Designing a nanobody against a Bacteroidales nucleotidyltransferase domain

How does one protein cover a surface that is oily in one place and polar in the next? This site on a nucleotidyltransferase domain-containing protein from Bacteroidales mixes hydrophobic side chains with charged groups and loop backbone. Burying the former is favorable, but stripping water from the latter costs energy unless the binder supplies new partners.

Target sequence: MALFSAMQKYLASIPVLRAWVFGSFARGEETPGSDLDLLVDYDPSSNVSLLDIIRYKKKLEIVIGRDVDLVENGYLKPFAVPSADRDKYLVYER

Starting nanobody: DVQLQASGGGSVQAGGSLRLSCVASQNIEDFLTLGWYRQVPGSQRERVALIVFEFIRYAGSVEGRFTISRDNAKNSIYLQMNNLKPEDSAVYYCRANGVNEYWGQGTQVTVSS

A model of the two together, with the target as the first chain:
């Protein structure tokens, strides 16, 4: 539980309400070089900036030990939404 | 360095059952993905069963017959294989993926008709 628990603890320290794994990890298709794709809901009452998101991504990468693609829910390109919604797996909820 | 030791293979008649085990030298909670794959000589390895965090997926050909599970206290993952068919014959490999990717040495499953 160390890695998953460490990710949970970090997400609890930033204004994230929910997070999902999607993409190749959610489908079991990941390679050793694959990014971990995370879809997140931020607290709408917080003023999360692009600098904040960059910091969150970098900290998550340290915690997880691989590259993370941090995507805000609603900011996926339209063609990616159906597959992400079908495949996503909830990994954090406040 | 992580080591994965697979066991539990053998020969069985069609309709039978086997339980595969894979013991890791490190805490399996450190991995994002745990799973079982299989390979017939001359073919690519195919995914059989996966655990991604708490999410479980099966290949369509084994769904309903195979069950993947984990025992964190024993650093082990398992594959319970029921109602085995000759087409399930393969070398079965366990996999753990996180910061790095690790594979077990394989265990042969042979199902005779």
């Amino acid at each position: 539980m160390a890695l998953f628990s460490a990710m949970q603890k970090y997400l609890a320290s930033i204004p994230v309400l929910r997070a999902w794994v999607f993409g190749s990890f959610a489908r079991g298709e990941e390679t050793p070089g694959s990014d971990l794709d995370l879809l997140v809901d931020y607290d709408p009452s917080s003023n999360v900036s692009l600098l904040d998101i960059i910091r969150y991504k970098k900290k998550l990468e340290i915690v997880i030990g691989r590259d993370v693609d941090l995507v805000e829910n609603g900011y996926l390109k339209p063609f990616a939404v159906p597959s992400a919604d079908r495949d996503k797996y909830l990994v954090y909820e406040r | 360095d992580v080591q994965l030791q697979a066991s539990g293979g053998g020969s069985v008649q069609a309709g039978g059952s086997l339980r595969l085990s894979c013991v890791a030298s490190q805490n399996i909670e450190d991995f994002l993905t745990l799973g079982w794959y299989r390979q017939v000589p001359g073919s690519q390895r195919e995914r059989v069963a996966l655990i991604v965090f708490e999410f479980i997926r099966y290949a369509g050909s084994v769904e309903g017959r195979f069950t993947i599970s984990r025992d964190n206290a024993k650093n082990s993952i398992y594959l319970q294989m029921n109602n085995l068919k000759p087409e399930d014959s393969a070398v079965y490999y366990c996999r753990a993926n996180g910061v790095n990717e690790y594979w077990g040495q394989g265990t042969q499953v042979t199902v005779s008709s």

All structures and outcomes here are computed, and only experiments could confirm them. Numbering is sequential along each chain, with no antibody scheme applied. Every replacement is in the binder, and each candidate is made from and compared with the baseline, the best design so far.

1. Problem: Asn97 in CDR3 hydrogen-bonds to target Glu30. What does p.Asn97Leu do? Solution: It gives a better predicted binder and becomes the baseline. Leu97 packs against target Phe25, Glu30 and Pro32, while binder Phe55 gains contact with target Leu90. Covering nonpolar surface probably outweighs the lost bond, since binder Thr33 and Arg95 already offer the glutamate partners.

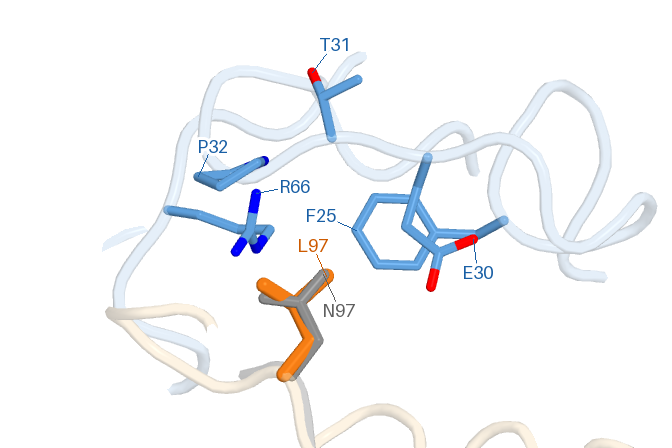
The p.Asn97Leu replacement near target Phe25, Glu30 and Pro32, with the old side chain gray, the new one orange and target residues blue. Only one of the repeated predictions is pictured each time, with dashes for its possible hydrogen bonds; only those that persist from model to model count as bonds in the text.

2. Problem: Arg57 in CDR2 bonds to the backbone of target Asp87 and rests on Tyr89; Val99 in CDR3 grazes target Gly65 and Arg66. How does p.Arg57Glu + p.Val99Arg fare? Solution: It ranks far lower and is dropped. No reliable binding arrangement emerges. An acid near target Asp87 and a base near target Arg66 could each be repelled, but their effects cannot be separated.

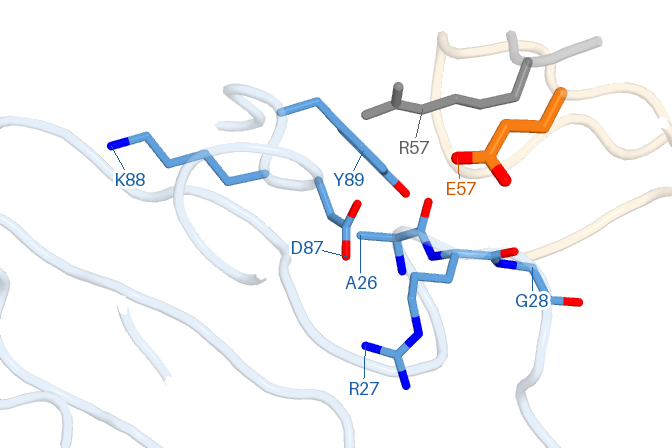
The p.Arg57Glu replacement with target Arg27, Asp87 and Tyr89.

3. Problem: Leu50 in CDR2 touches target Gly28, Leu97 covers target Phe25, Glu30 and Pro32, and the backbone of Gly98 in CDR3 bonds to target Arg66. What follows from p.Leu50Tyr + p.Leu97Gly + p.Gly98Ala? Solution: Predicted binding is weaker, so the baseline stays. Tyr50 bonds to the target backbone from Ala26 to Gly28 and Ala98 keeps the backbone bond, but Gly97 makes no lasting contact. Losing the leucine's packing is a plausible cause, though it is not isolated.

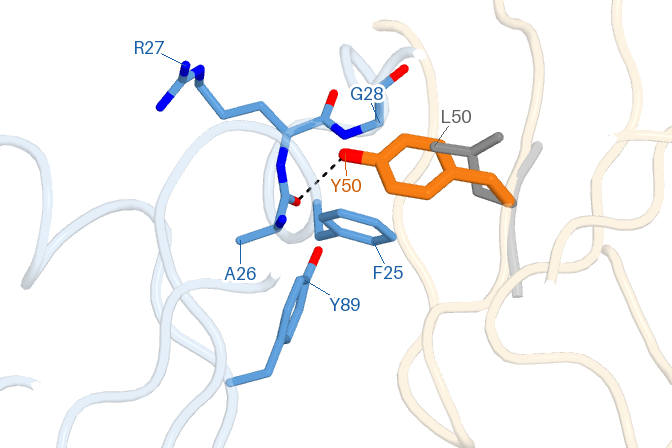
The p.Leu50Tyr replacement with target Ala26, Arg27 and Gly28.

4. Problem: Glu54 in CDR2 lies against target Phe4. Does shortening it with p.Glu54Asp matter? Solution: The ranking is about the same, and Glu54 stays. Asp54 keeps that contact and adds packing and hydrogen bonds with target Tyr89, while binder Phe55 loses target Leu90. The gains and the loss may cancel.

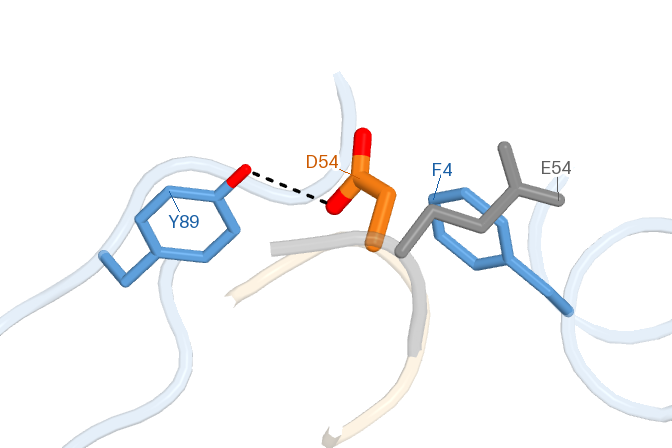
The p.Glu54Asp replacement with target Phe4 and Tyr89.

5. Problem: What if the same glutamate beside target Phe4 loses its charge, through p.Glu54Thr? Solution: Predicted binding is essentially unchanged, and the candidate is set aside. Thr54 still touches target Phe4, and binder Thr33 picks up packing against target Glu30. The charge at 54 appears dispensable.

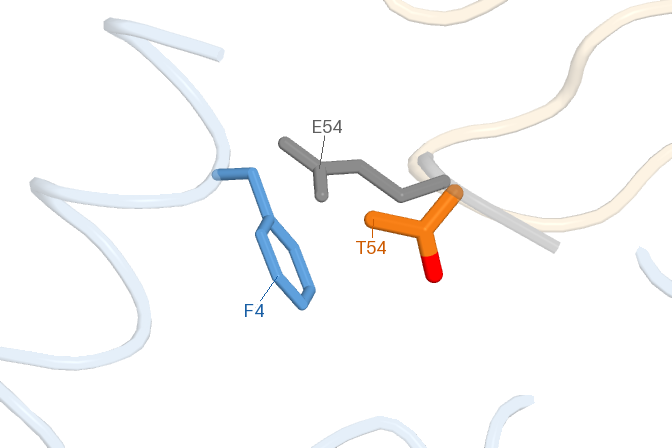
The p.Glu54Thr replacement with target Phe4.

6. Problem: Leu97 sits against target Phe25, Glu30 and Pro32. What does a larger hydrophobe, p.Leu97Trp, do there? Solution: It underperforms severely in silico, and leucine remains. The model finds no convincing complex. The rigid indole is probably too bulky for a space that accommodates leucine.

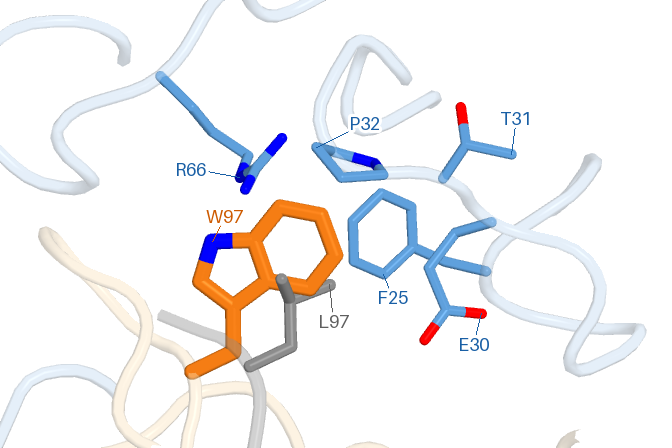
The p.Leu97Trp replacement with target Phe25, Glu30 and Pro32.

7. Problem: Glu54 meets the ring of target Phe4 with a charged side chain. How does the nonpolar p.Glu54Ile compare? Solution: It ranks level with the baseline and is not adopted. Ile54 touches the same ring. Acidic, polar and oily residues all perform alike, suggesting a partly exposed position.

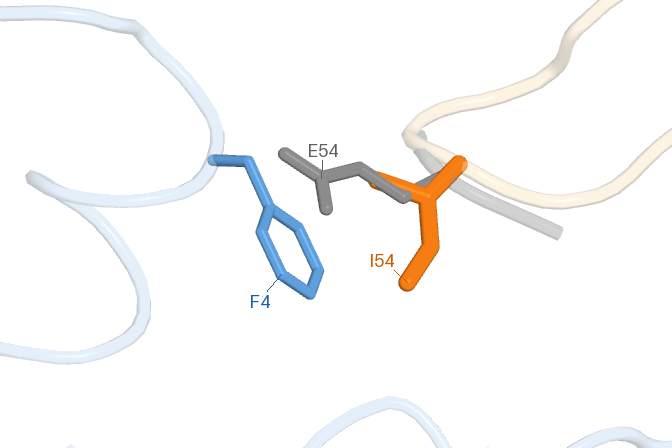
The p.Glu54Ile replacement with target Phe4.

8. Problem: Binder Glu29 in CDR1 forms a backbone-to-backbone hydrogen bond with target Leu3, and Val99 only brushes target Gly65 and Arg66. What comes of p.Glu29Thr + p.Val99Tyr? Solution: There is no clear predicted change, so neither is kept. Thr29 preserves the bond and touches target Ala2, while Tyr99 rests on target Gly65. A main-chain bond can survive a side-chain swap, and the added contacts seem peripheral.

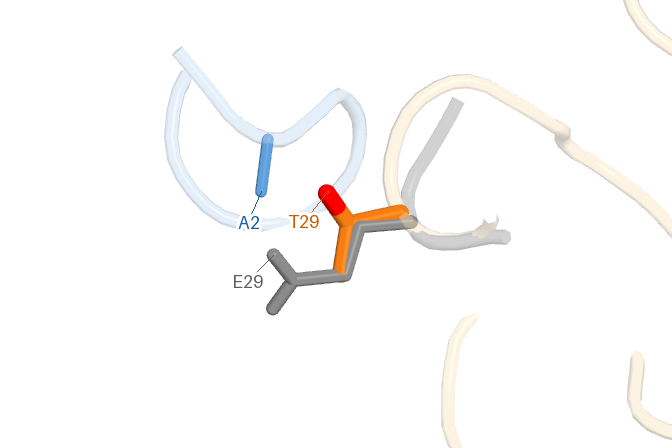
The p.Glu29Thr replacement with target Ala2.

9. Problem: Phe53 in CDR2 nestles among target Phe4, Met7, Val21 and Leu36. What is the effect of p.Phe53Met? Solution: The two perform comparably in silico, and Phe53 stays. Met53 retains those partners and reaches target Val91; binder Thr33 and Leu97 add packing on target Glu30 and Thr31, respectively. This hydrophobic cluster apparently accepts a flexible chain as readily as a ring.

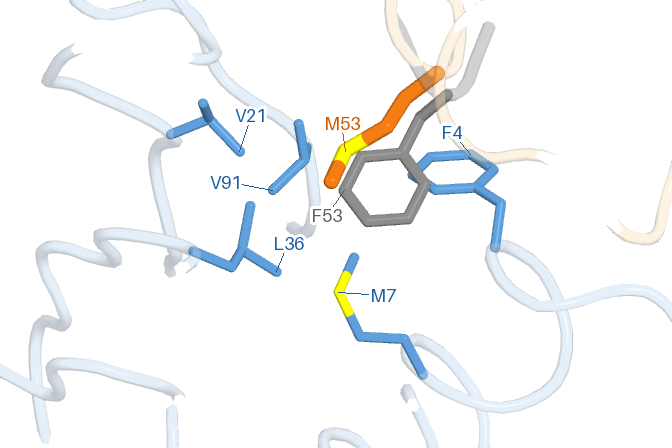
The p.Phe53Met replacement with target Phe4, Met7, Val21, Leu36 and Val91.

10. Problem: Arg57 engages the backbone of target Asp87 and the ring of Tyr89. How does p.Arg57Phe rank? Solution: It roughly ties, leaving the baseline unchanged. Phe57 lies across target Ala26, Arg27, Gly28 and Tyr89, while binder Phe55 loses contact with target Val91. Broader packing may just offset that loss and the missing hydrogen bond.

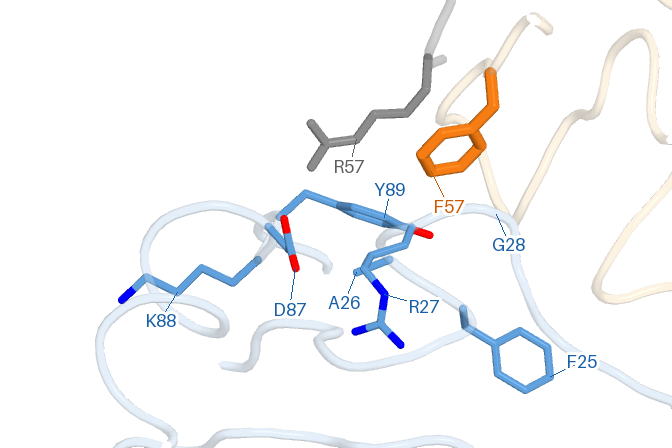
The p.Arg57Phe replacement with target Ala26, Arg27, Gly28 and Tyr89.

11. Problem: Thr33 in CDR1 hydrogen-bonds to target Glu30, and Val99 skims target Gly65 and Arg66. Where does p.Thr33Ser + p.Val99Gln land? Solution: It outperforms the baseline in silico, and both replacements carry forward. Ser33 keeps the bond, Gln99 settles against target Gly65, and binder Arg57 leaves target Tyr89. A smaller hydroxyl residue may fit more easily, or glutamine may suit the polar loop; neither can take the credit alone.

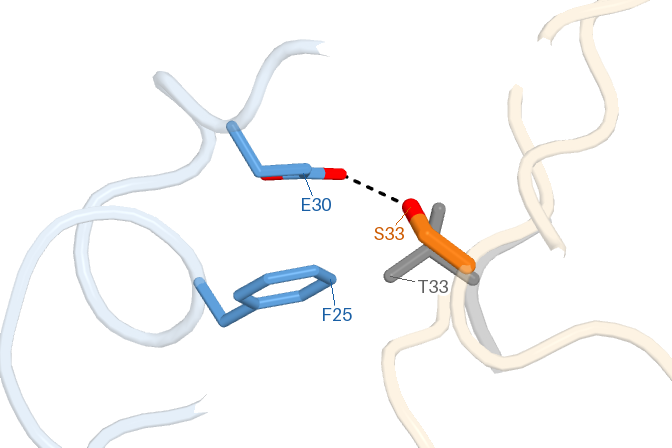
The p.Thr33Ser replacement with target Phe25 and Glu30.

12. Problem: Binder Asp30 in CDR1 hardly reaches target Met1 and Leu3, while Glu101 in CDR3 packs against target Pro32. What happens when p.Asp30Asn + p.Glu101Gln neutralizes both? Solution: Predicted binding holds steady, and the pair is not kept. Asn30 remains marginal, now also near target Ala2, and Gln101 still meets target Pro32. Neither acid had a salt bridge with the target to lose, which may explain the indifference.

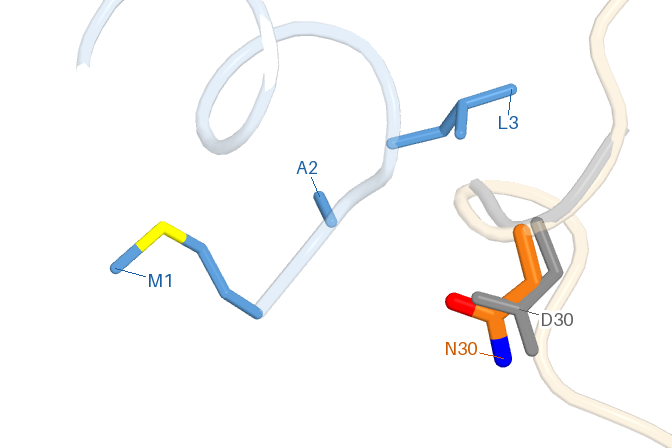
The p.Asp30Asn replacement with target Met1, Ala2 and Leu3.

13. Problem: Phe31 in CDR1 lightly touches target Leu3; Arg95 in CDR3 forms a salt bridge with target Glu30 and bonds to its backbone. What does p.Phe31Lys + p.Arg95Phe yield? Solution: A much poorer predicted binder, which is discarded. It has no dependable placement on the target. Phenylalanine can replace neither of the arginine's polar interactions, a likely cause, although Lys31 could also disturb CDR1.

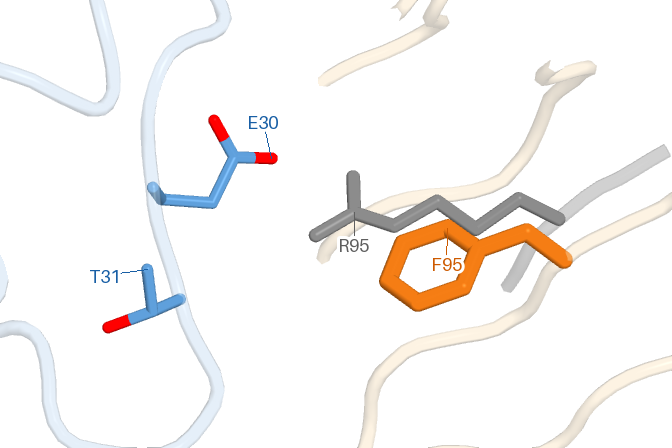
The p.Arg95Phe replacement with target Glu30 and Thr31.

14. Problem: In the current baseline, Arg57 bonds to the backbone of target Ala26 and lies against Arg27. What about p.Arg57Met? Solution: Predicted binding is stronger, making this the baseline. Met57 packs along target Arg27 and Gly28. Removing a positive charge beside another may help, but phenylalanine only tied on an earlier baseline, so methionine's slim, flexible shape may matter too.

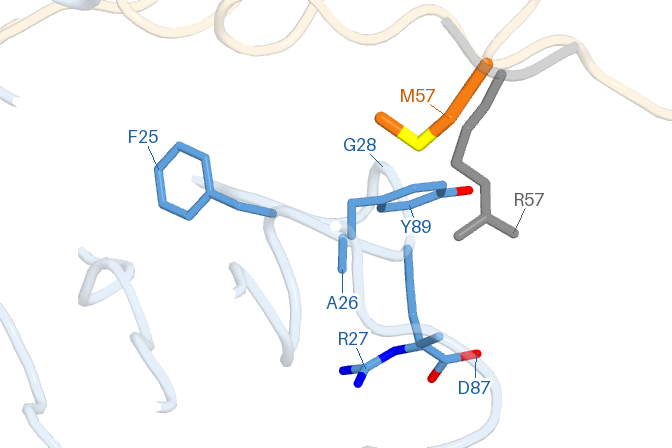
The p.Arg57Met replacement with target Ala26, Arg27 and Gly28.

15. Problem: Met57 covers target Arg27 and Gly28, and Leu97 covers target Phe25, Glu30 and Pro32. How does the complex respond to p.Met57Glu + p.Leu97Asp? Solution: The pair is expected to hurt and is rejected. The nanobody docks differently, with Glu57 on target Leu3 and Asp97 on target Ile62. Two nonpolar contacts give way to charges, one originally next to target Glu30, which plausibly disfavors the former arrangement.

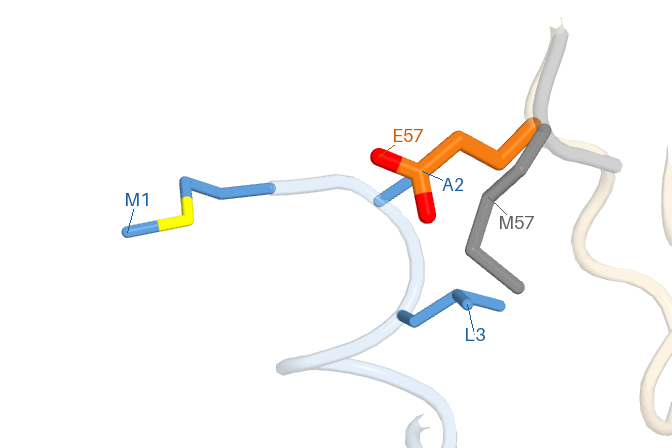
The p.Met57Glu replacement near target Met1, Ala2 and Leu3, with the old binder laid onto the new pose.

16. Problem: Glu54 touches target Phe4, and its CDR2 neighbor Phe55 spans target Tyr89, Leu90 and Val91. What results from p.Glu54Ile + p.Phe55Asn? Solution: The candidate ranks higher, and both replacements join the baseline. Ile54 stays on target Phe4, while Asn55 keeps only target Tyr89. Isoleucine alone made no difference on an earlier baseline, which points toward Asn55 or the combination. The contacts themselves do not explain the gain.

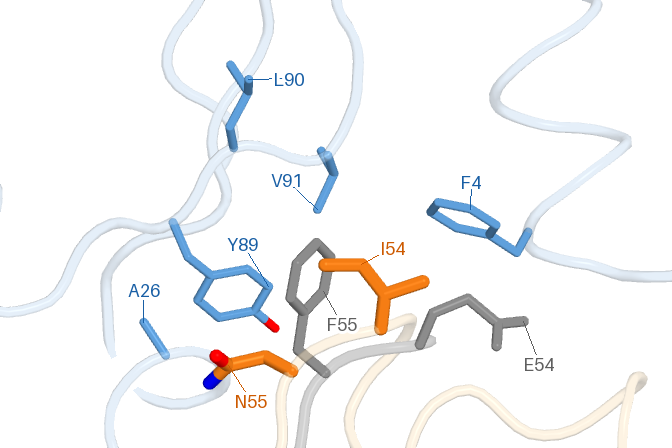
The p.Glu54Ile + p.Phe55Asn replacements with target Phe4, Tyr89, Leu90 and Val91.

17. Problem: Phe53 now contacts target Leu3, Phe4, Met7, Val21 and Leu36. What does p.Phe53Asp do? Solution: Predicted binding is far weaker, and Phe53 is retained. No trustworthy complex is modelled. Unlike methionine, aspartate would leave the space underfilled and bury a charge among oily residues, the probable reason for the drop.

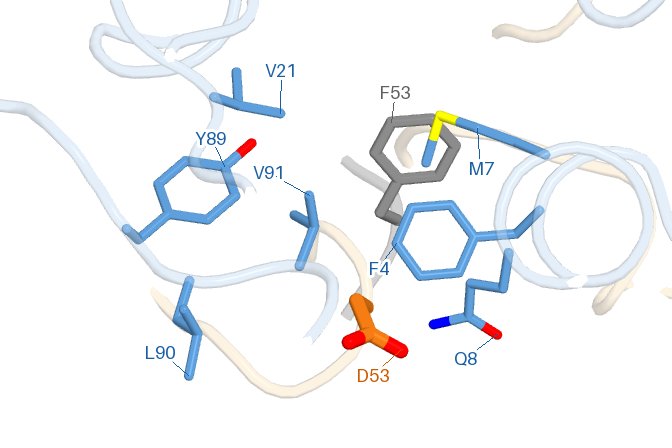
The p.Phe53Asp replacement with target Phe4, Met7 and Val21.

18. Problem: Gln99 rests against target Gly65. Does p.Gln99Ser change anything? Solution: The ranking barely moves, so glutamine stays. Ser99 trades packing for a hydrogen bond to the backbone of target Gly65, apparently an even exchange at the edge of the site.

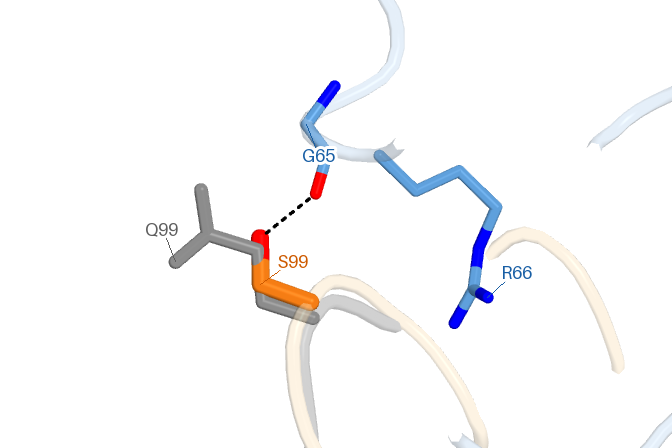
The p.Gln99Ser replacement with target Gly65 and Arg66.

19. Problem: Leu32 in CDR1 touches target Phe25, Leu50 touches target Gly28, and the Gly98 backbone bonds to target Arg66. How does p.Leu32Tyr + p.Leu50Ser + p.Gly98Tyr fare? Solution: The set is expected to help and becomes the baseline. Tyr32 packs against target Leu3, Phe25, Ile64 and Arg66 and bonds to the backbone of Ile64 and Gly65. Tyr98 keeps the backbone bond and covers target Leu3, which binder Phe53 releases; Ser50 has no persistent contact. Binder Leu97 also reaches target Thr31, and Gln99 bonds to the backbone of target Gly65. The tyrosines plausibly suit this border between oily and polar surface, but no single replacement is isolated.

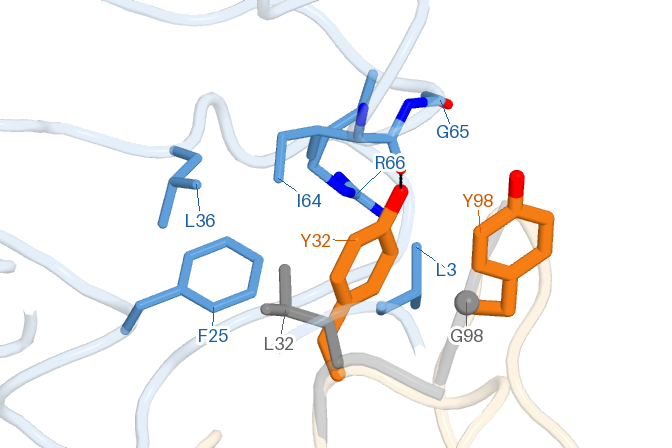
The p.Leu32Tyr + p.Gly98Tyr replacements with target Leu3, Phe25, Ile64, Gly65 and Arg66.

Candidate 19 is the best overall, a far better predicted binder than the starting nanobody, with a confidently modelled interface.

Final sequence: DVQLQASGGGSVQAGGSLRLSCVASQNIEDFYSLGWYRQVPGSQRERVASIVFINIMYAGSVEGRFTISRDNAKNSIYLQMNNLKPEDSAVYYCRALYQNEYWGQGTQVTVSS

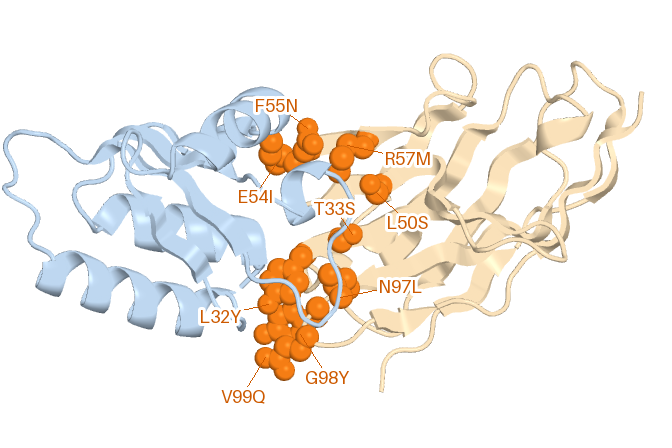
The whole final complex, with the target pale blue, the binder pale orange and side chains that differ from the start as orange spheres.

What does this target want? The predictions favor a sizable hydrophobe, phenylalanine or methionine, at binder position 53, among target Phe4, Met7, Val21 and Leu36. They favor leucine at 97 against target Phe25 and Pro32, and methionine at 57 along target Arg27 and Gly28. Target Glu30 keeps two polar partners, binder Arg95 and the hydroxyl of Ser33. Tyrosines at binder 32 and 98, favored together with Ser50, cover target Leu3 and bond to the Ile64 to Arg66 stretch. Binder positions 54 and 99 tolerate several chemistries, and Asn55 is favored alongside Ile54.

The predictions argue most directly against aspartate at binder 53 and tryptophan at 97. On evidence from combined replacements only, they also discourage glycine or aspartate at 97, glutamate at 57, arginine at 99, and exchanging Arg95 for phenylalanine alongside Lys31.